Client: How does a minibinder grip an oily patch with arginines at its rim? The target is an NlpC/P60 family protein from Lactobacillales.

Target sequence: MTLVGKSSYSYGGGRTDSSVAKNEFDCSSFIAWFYRKAGLPLVVQSAASTTLLAQTGTEVEWSNMQRGDVLVTPNTYTEDRLHAAIYLGNGFILHDSSPTNGVAISRLNELVNYKTSKTLTWADLLKPGTVRRETSE

Starting binder: MLSTAEQIRQLKREFDAFIREMEAEARGLPPKKRRKLFGIMDEFRGIMAAFEDDDAPALAEMALRAVKRHLRRAVNQ

Modelled complex:
């Protein structure tokens, strides 16, 4: 079962059986849920966080990211800037965010809130962080 | 009970069928909007074509669903 078009962004959601059953996720709990469903659990669902996701798999350079890699913002960001996404290739990400109203595809060079920000893109937000290769074992 | 490779190939066939549908709808749109949509469809072809037989079908399926949502919204706007 896919979440695209059937989920909403819910800050703090996706960490209990109830919220998972209701498709209520945020950025990190979506990633945890996705990889668990794919058979490659990264973190415990109830404990999903950008901090824990940044420690999974092996780090690769931004210039070497590949389809399936997880992009995570720096742990030095304020809570409102924390984010995580799955890279799809060709400059696209799959992620759950408030600006997208749930699970969606976005371009890395697309503005985060394109009606309210003229300069901040998803790439600007994510590039200072880490890229995690989860499937290399 | 499809193998991973069969699941990927099935998702790619579903994508191709969806794109033909969207191209048909786009041909009825004003030229500027039509060109923009065809450009987007070409980029999505790249995403879907990059999935290999041993990739995770779950990721390909989610990518396909996201592509469908994006294009449906774009055509209807």
């Amino acid at each position: 079962m896919t979440l695209v078009g059937k989920s909403s962004y819910s800050y703090g959601g996706g960490r209990t059986d109830s919220s998972v059953a209701k498709n209520e996720f945020d950025c990190s709990s979506f990633i945890a849920w996705f990889y668990r469903k794919a058979g490659l659990p990264l973190v415990v669902q109830s404990a999903a966080s950008t901090t824990l996701l940044a420690q999974t798999g092996t780090e690769v350079e931004w210039s070497n990211m590949q389809r399936g890699d997880v992009l995570v913002t720096p742990n030095t960001y304020t809570e409102d800037r924390l984010h995580a996404a799955i890279y799809l290739g060709n400059g696209f990400i799959l992620h759950d965010s408030s600006p997208t109203n749930g699970v969606a595809i976005s371009r890395l060079n697309e503005l985060v809130n394109y009606k309210t920000s003229k300069t901040l893109t998803w790439a600007d937000l994510l590039k200072p962080g880490t890229v995690r290769r989860e499937t290399s074992e | 009970m499809l193998s991973t490779a069969e699941q990927i190939r099935q998702l790619k066939r579903e994508f191709d069928a969806f794109i033909r549908e969207m191209e048909a709808e786009a041909r009825g749109l004003p030229p500027k909007k039509r060109r923009k949509l065809f450009g987007i469809m070409d980029e999505f072809r790249g995403i879907m074509a990059a999935f290999e037989d041993d990739d995770a079908p779950a990721l390909a399926e989610m990518a396909l669903r996201a592509v469908k949502r994006h294009l449906r919204r774009a055509v209807n706007q």

Consultant: It has to cover the greasy side chains while accommodating the charges. Every structure and outcome here is a computed prediction, not a lab result. Edited residues are the binder's, and the partners they touch are the target's. Each mutant builds on the running best, and only improvements are kept.

Client: In helix 2, I47 rests on N90 and F92; in helix 3, L59 rests on F34, R67 and L88. Does I47T with L59E outperform the starting design?

Consultant: No, it is predicted to underperform, with no reliable pose. Polar groups probably suit these greasy contacts poorly.

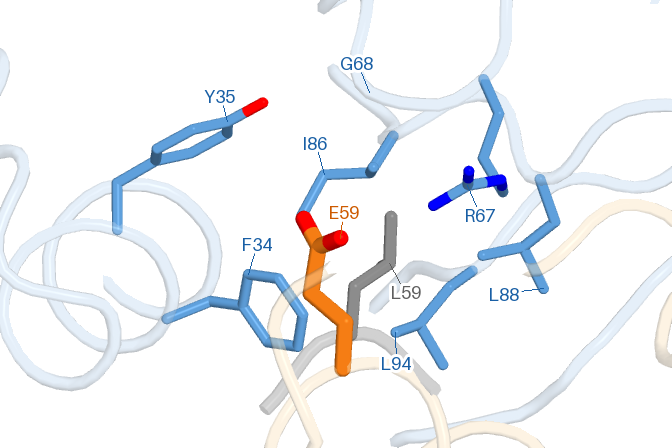
L59E near target F34, R67 and L88, with old side chains gray, new ones orange and target residues blue. Throughout, dashed lines are the polar contacts of just the one model drawn; the discussion ignores those that don't recur across predictions.

Client: True or false: I47L with V67A would bind better. I47 covers F92, and binder V67 grazes I105.

Consultant: False, it should underperform. No convincing pose emerges. Both replacements stay nonpolar, so shape may matter too.

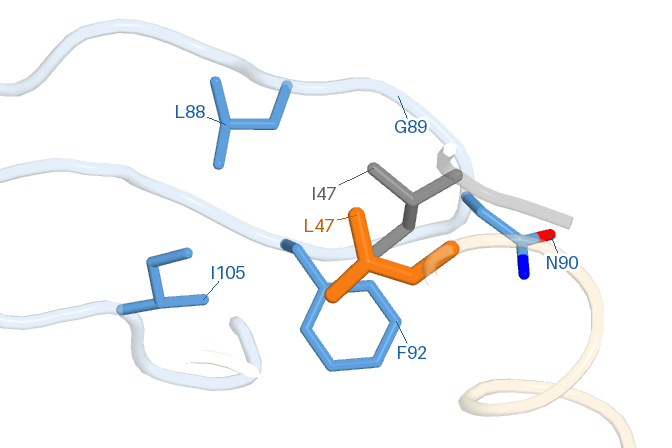
I47L near target N90 and F92.

Client: How do E43D and A66I affect recognition? E43 lies on F92 and pairs with R107; A66 meets V4 and I105.

Consultant: Predicted recognition is essentially the same. D43 keeps the salt bridge and I66 adds A104, but gains may be offset as binder F44, A58 and A63 lose contacts.

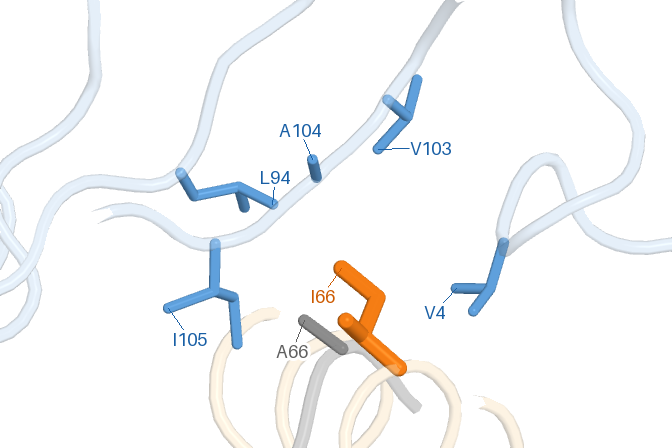
A66I near target V4, A104 and I105.

Client: A50 makes a backbone hydrogen bond with R67, and M62 nestles among L3, V4, F34 and L94. Does A50L with M62Y outperform the running best?

Consultant: No, it underperforms in the prediction and finds no dependable pose. Either larger side chain could crowd the interface.

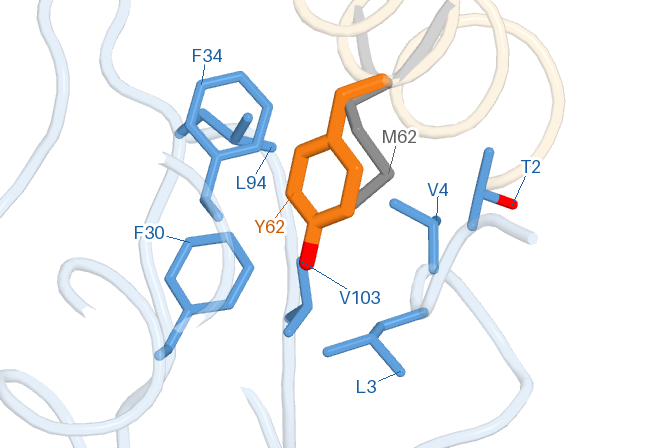
M62Y overlaid on the earlier pose, near target V4, F34 and L94.

Client: True or false: K32E with R69T would bind better. K32 has no lasting partner, and R69 leans on V4.

Consultant: False, a tie is expected. E32 remains uninvolved and T69 still meets V4, suggesting neither positive charge contributes much.

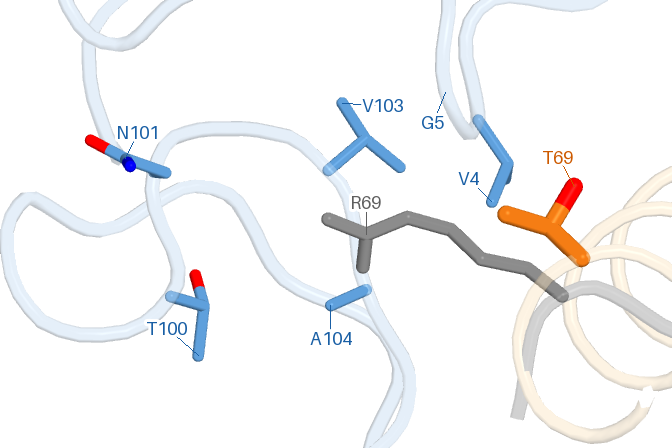
R69T near target V4.

Client: What about A56I with R69A? Loop residue A56 has no steady partner, while R69 sits on V4.

Consultant: Predicted recognition improves greatly, making this the running best. I56 reaches Y35 and L40, while A69 only brushes V4. Newly buried nonpolar surface is the likely reason, though neither edit appears alone.

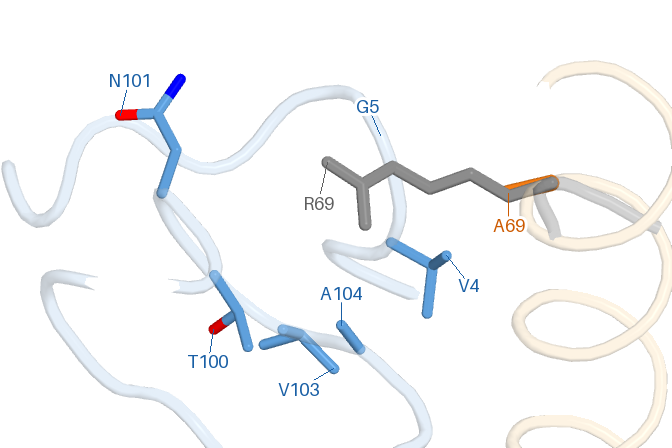
R69A near target V4.

Client: M62 now touches V4, W33 and L94, and R65 touches T2 and V4. Does M62V with R65I outperform the running best?

Consultant: No, predicted binding is weaker. V62 meets F34 and L94, and I65 meets M1 and V4. Binder I56 loses Y35, which may contribute.

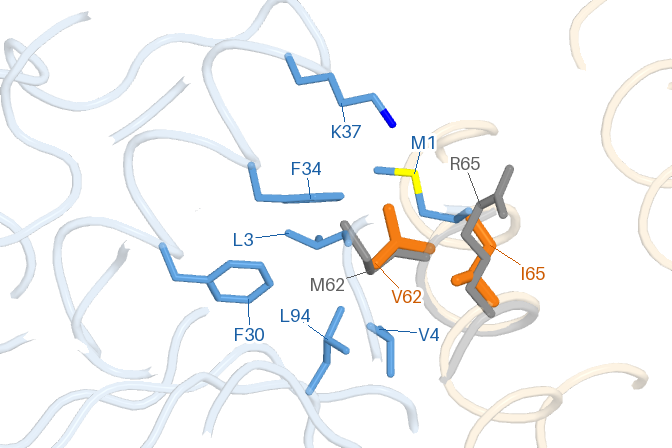
M62V and R65I near target M1, V4, F34 and L94.

Client: True or false: L59Y with A69W would bind better. L59 fits against F34, I86 and L88; A69 skims V4.

Consultant: False, it should fall far behind, with no credible pose. The rings may be too bulky for the available space.

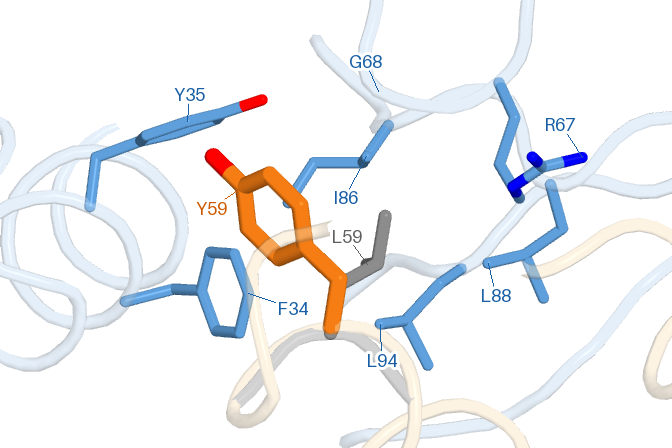
L59Y overlaid on the earlier pose, near target F34, I86 and L88.

Client: How does recognition respond to M62S with R65S? M62 contacts V4, W33 and L94; R65 contacts T2 and V4.

Consultant: It looks essentially unchanged in the prediction. S62 only grazes V4, F34 and L94, and S65 keeps V4. The contacts don't explain why serines are tolerated when valine and isoleucine fare worse.

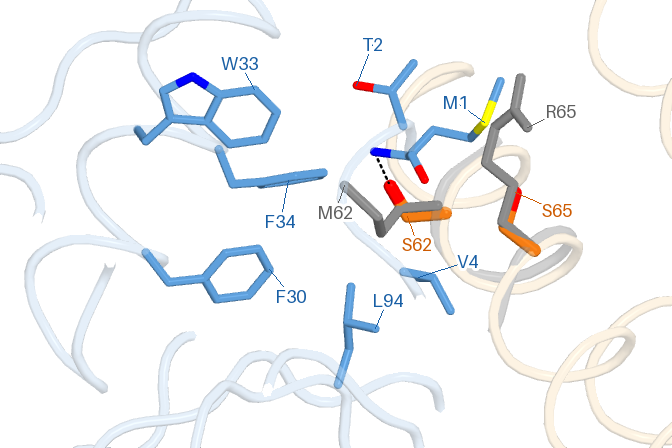
M62S and R65S near target V4, F34 and L94.

Client: F44 lies against F92, and A63 against L88. Does F44L with A63D outperform the running best?

Consultant: No, it is predicted to do far worse, and its placement is uncertain. Burying aspartate against leucine is probably costly, as losing the aromatic contact may be.

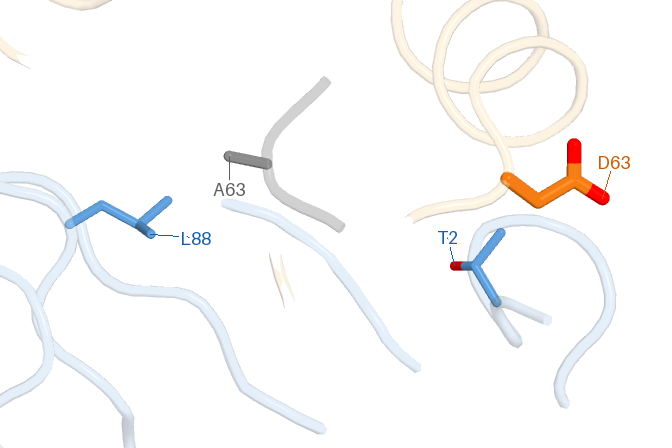
A63D overlaid on the earlier pose, near target L88.

Client: True or false: G46Y with D55I would bind better. G46 brushes N90, and the loop's D55 forms a salt bridge with R67.

Consultant: False, weaker binding is expected. Y46 settles against N90, but I55 hardly reaches R67. The added packing may not repay the lost charge pair.

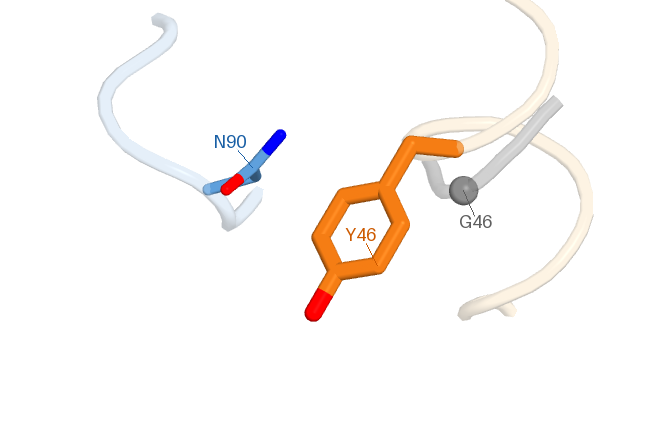
G46Y near target N90.

Client: And the effect of D55S with I56Q? D55 pairs with R67, and I56 covers Y35 and L40.

Consultant: Predicted recognition suffers badly. S55 hydrogen-bonds to R67, and Q56 just skims Y35 and T135. The loop seems to give up both a charged and a greasy anchor.

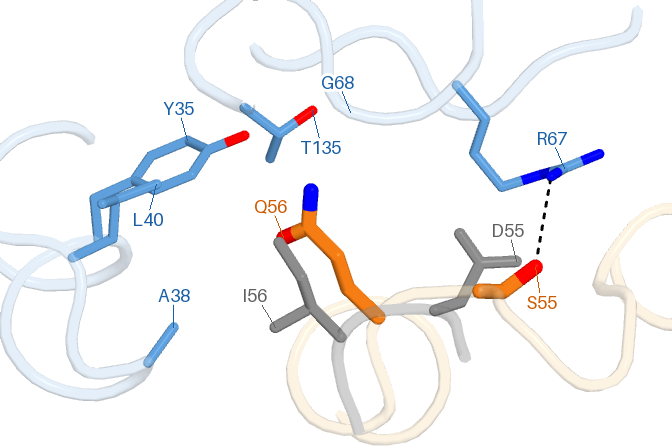
I56Q and D55S near target Y35, L40 and R67.

Client: E43 and I47 both cover F92, and E43 pairs with R107. Does E43Q with I47E outperform the running best?

Consultant: No, it underperforms by a wide predicted margin. Both new residues hydrogen-bond to N90, apparently a poor exchange for the salt bridge and their packing on F92.

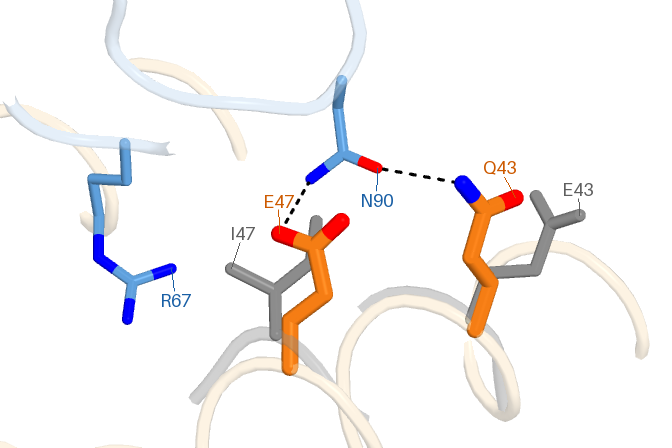
I47E and E43Q near target R67 and N90, with the old binder overlaid on the new pose.

Client: True or false: E43Y with G46Y would bind better. E43 engages F92 and R107; G46 grazes N90.

Consultant: False, it should underperform. Y43 keeps F92 and Y46 hydrogen-bonds to N90, but the salt bridge goes and binder F44 leaves F92. Those losses probably dominate.

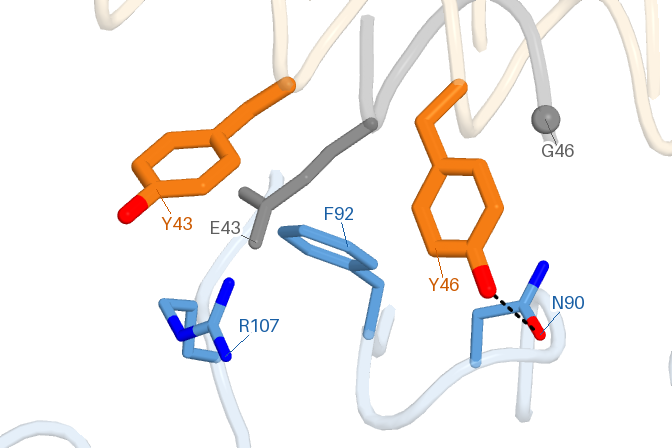
E43Y and G46Y near target N90, F92 and R107.

Client: What do E43R and V67L do to recognition? E43 pairs with R107, and binder V67 lightly touches I105.

Consultant: It suffers sharply in the prediction. L67 sits more firmly on I105, but R43 puts positive charge beside R107, likely turning attraction into repulsion.

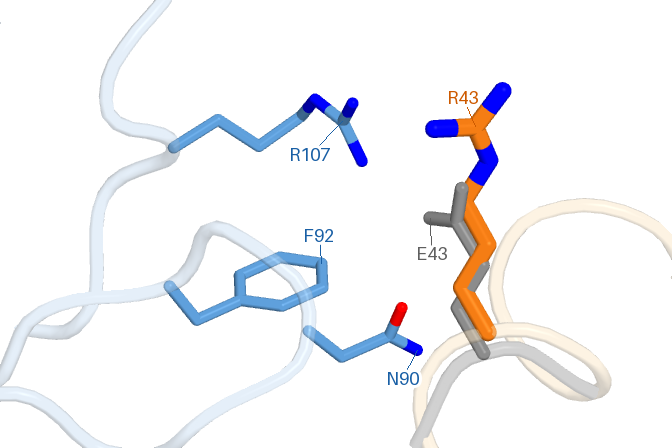
E43R near target F92 and R107.

Client: A50's backbone bonds to R67, and A58 touches F34 and A38. Does A50G with A58E outperform the running best?

Consultant: Yes, it is predicted to, and becomes the running best. Both positions keep their partners, and binder E43 gains a backbone hydrogen bond with N90. Glycine might let helix 2 settle differently, but the contacts offer no clear cause.

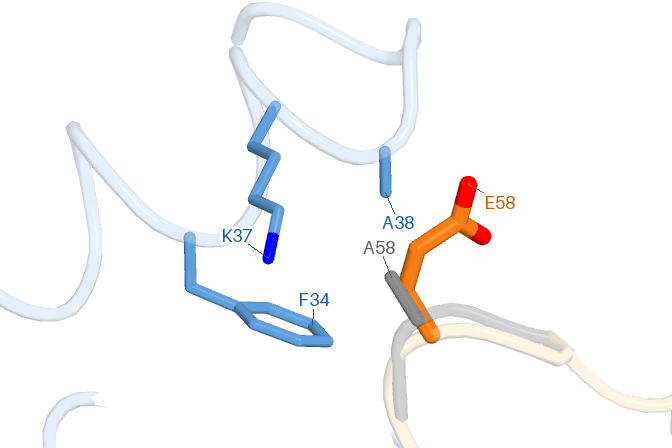
A58E near target F34, K37 and A38.

Client: True or false: R65Q with A66M would bind better. R65 rests on T2, and A66 on V4 and I105.

Consultant: True, stronger binding is predicted, so both edits carry forward. Q65 only brushes M1 and V4, while M66 extends its contacts to V103 and A104. Flexible methionine may fit this strand better than branched isoleucine, whose mutant tied, though the companion edits differ.

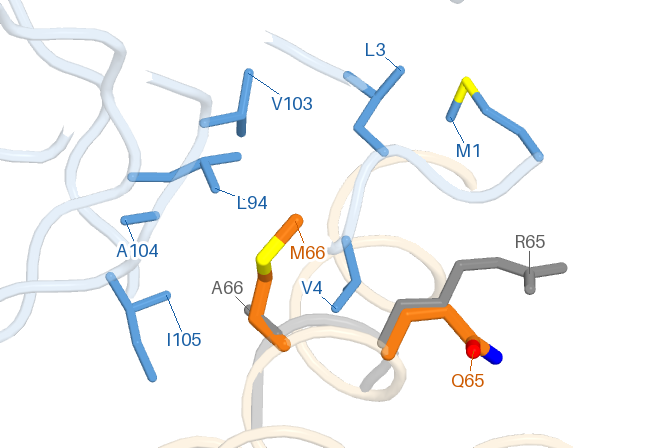
A66M and R65Q near target V4, V103, A104 and I105.

Client: How is recognition affected by A63I with Q65E? A63 abuts L88, and Q65 skims M1 and V4.

Consultant: Predicted recognition suffers greatly. I63 meets R67 and L88, E65 grazes T2, and the binder shifts, pulling I56 off Y35 and L59 off I86. Extra bulk at 63 may lever it out of place.

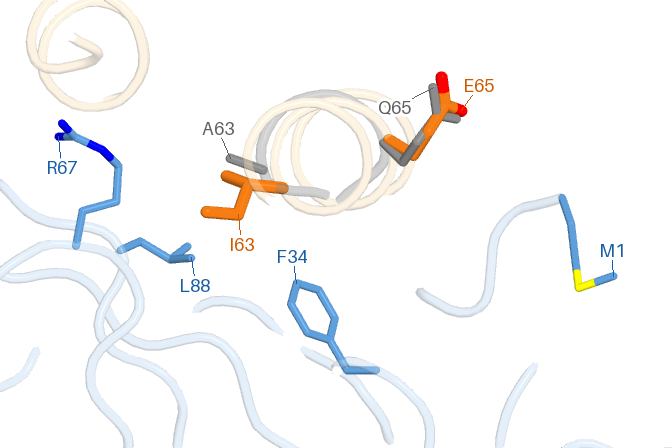
Q65E and A63I near target M1, R67 and L88, with the old binder overlaid on the new pose.

Client: D55 pairs with R67, and L59 contacts F34, R67, I86 and L88. Does D55T with L59T outperform the running best?

Consultant: No, it is expected to bind far worse, with no trustworthy pose. Threonine probably replaces neither the charge nor leucine's nonpolar reach.

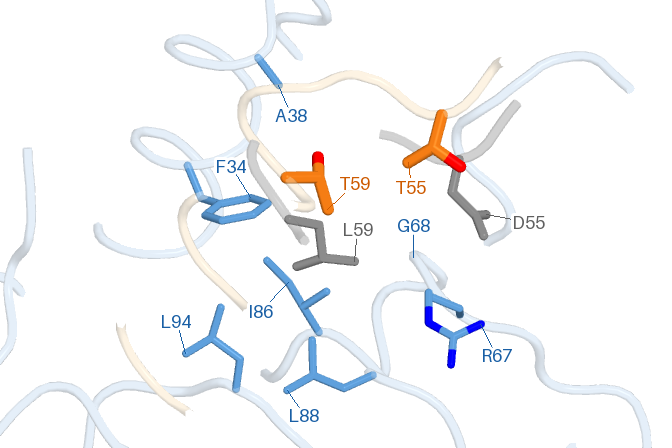
L59T and D55T near target F34, R67, I86 and L88.

Client: Which design is best overall?

Consultant: The one carrying A50G, A56I, A58E, R65Q, A66M and R69A. It has a confidently modelled interface and is predicted to bind far better than the start.

Final binder: MLSTAEQIRQLKREFDAFIREMEAEARGLPPKKRRKLFGIMDEFRGIMAGFEDDDIPELAEMALQMVKAHLRRAVNQ

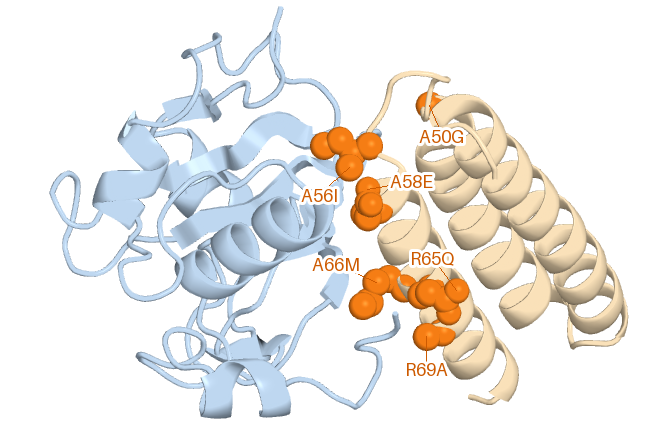
The final complex, with target pale blue, binder pale orange and changed side chains as orange spheres.

Client: So what does this target want?

Consultant: The predictions favor nonpolar side chains over its oily surface: binder F44 and I47 on target F92, I56 on Y35 and L40, L59 among F34, I86 and L88, and M66 along V103 to I105. They favor acids at binder 43 and 55, facing target R107 and R67, and small residues at 50 and 63. Binder M62 makes extensive contact, yet serine is tolerated there.

They disfavor losing either salt bridge, placing positive charge at 43, putting polar groups at 47, 56 or 59, and crowding 59, 62 or 63. Because the edits come in pairs, each single-position preference remains an inference.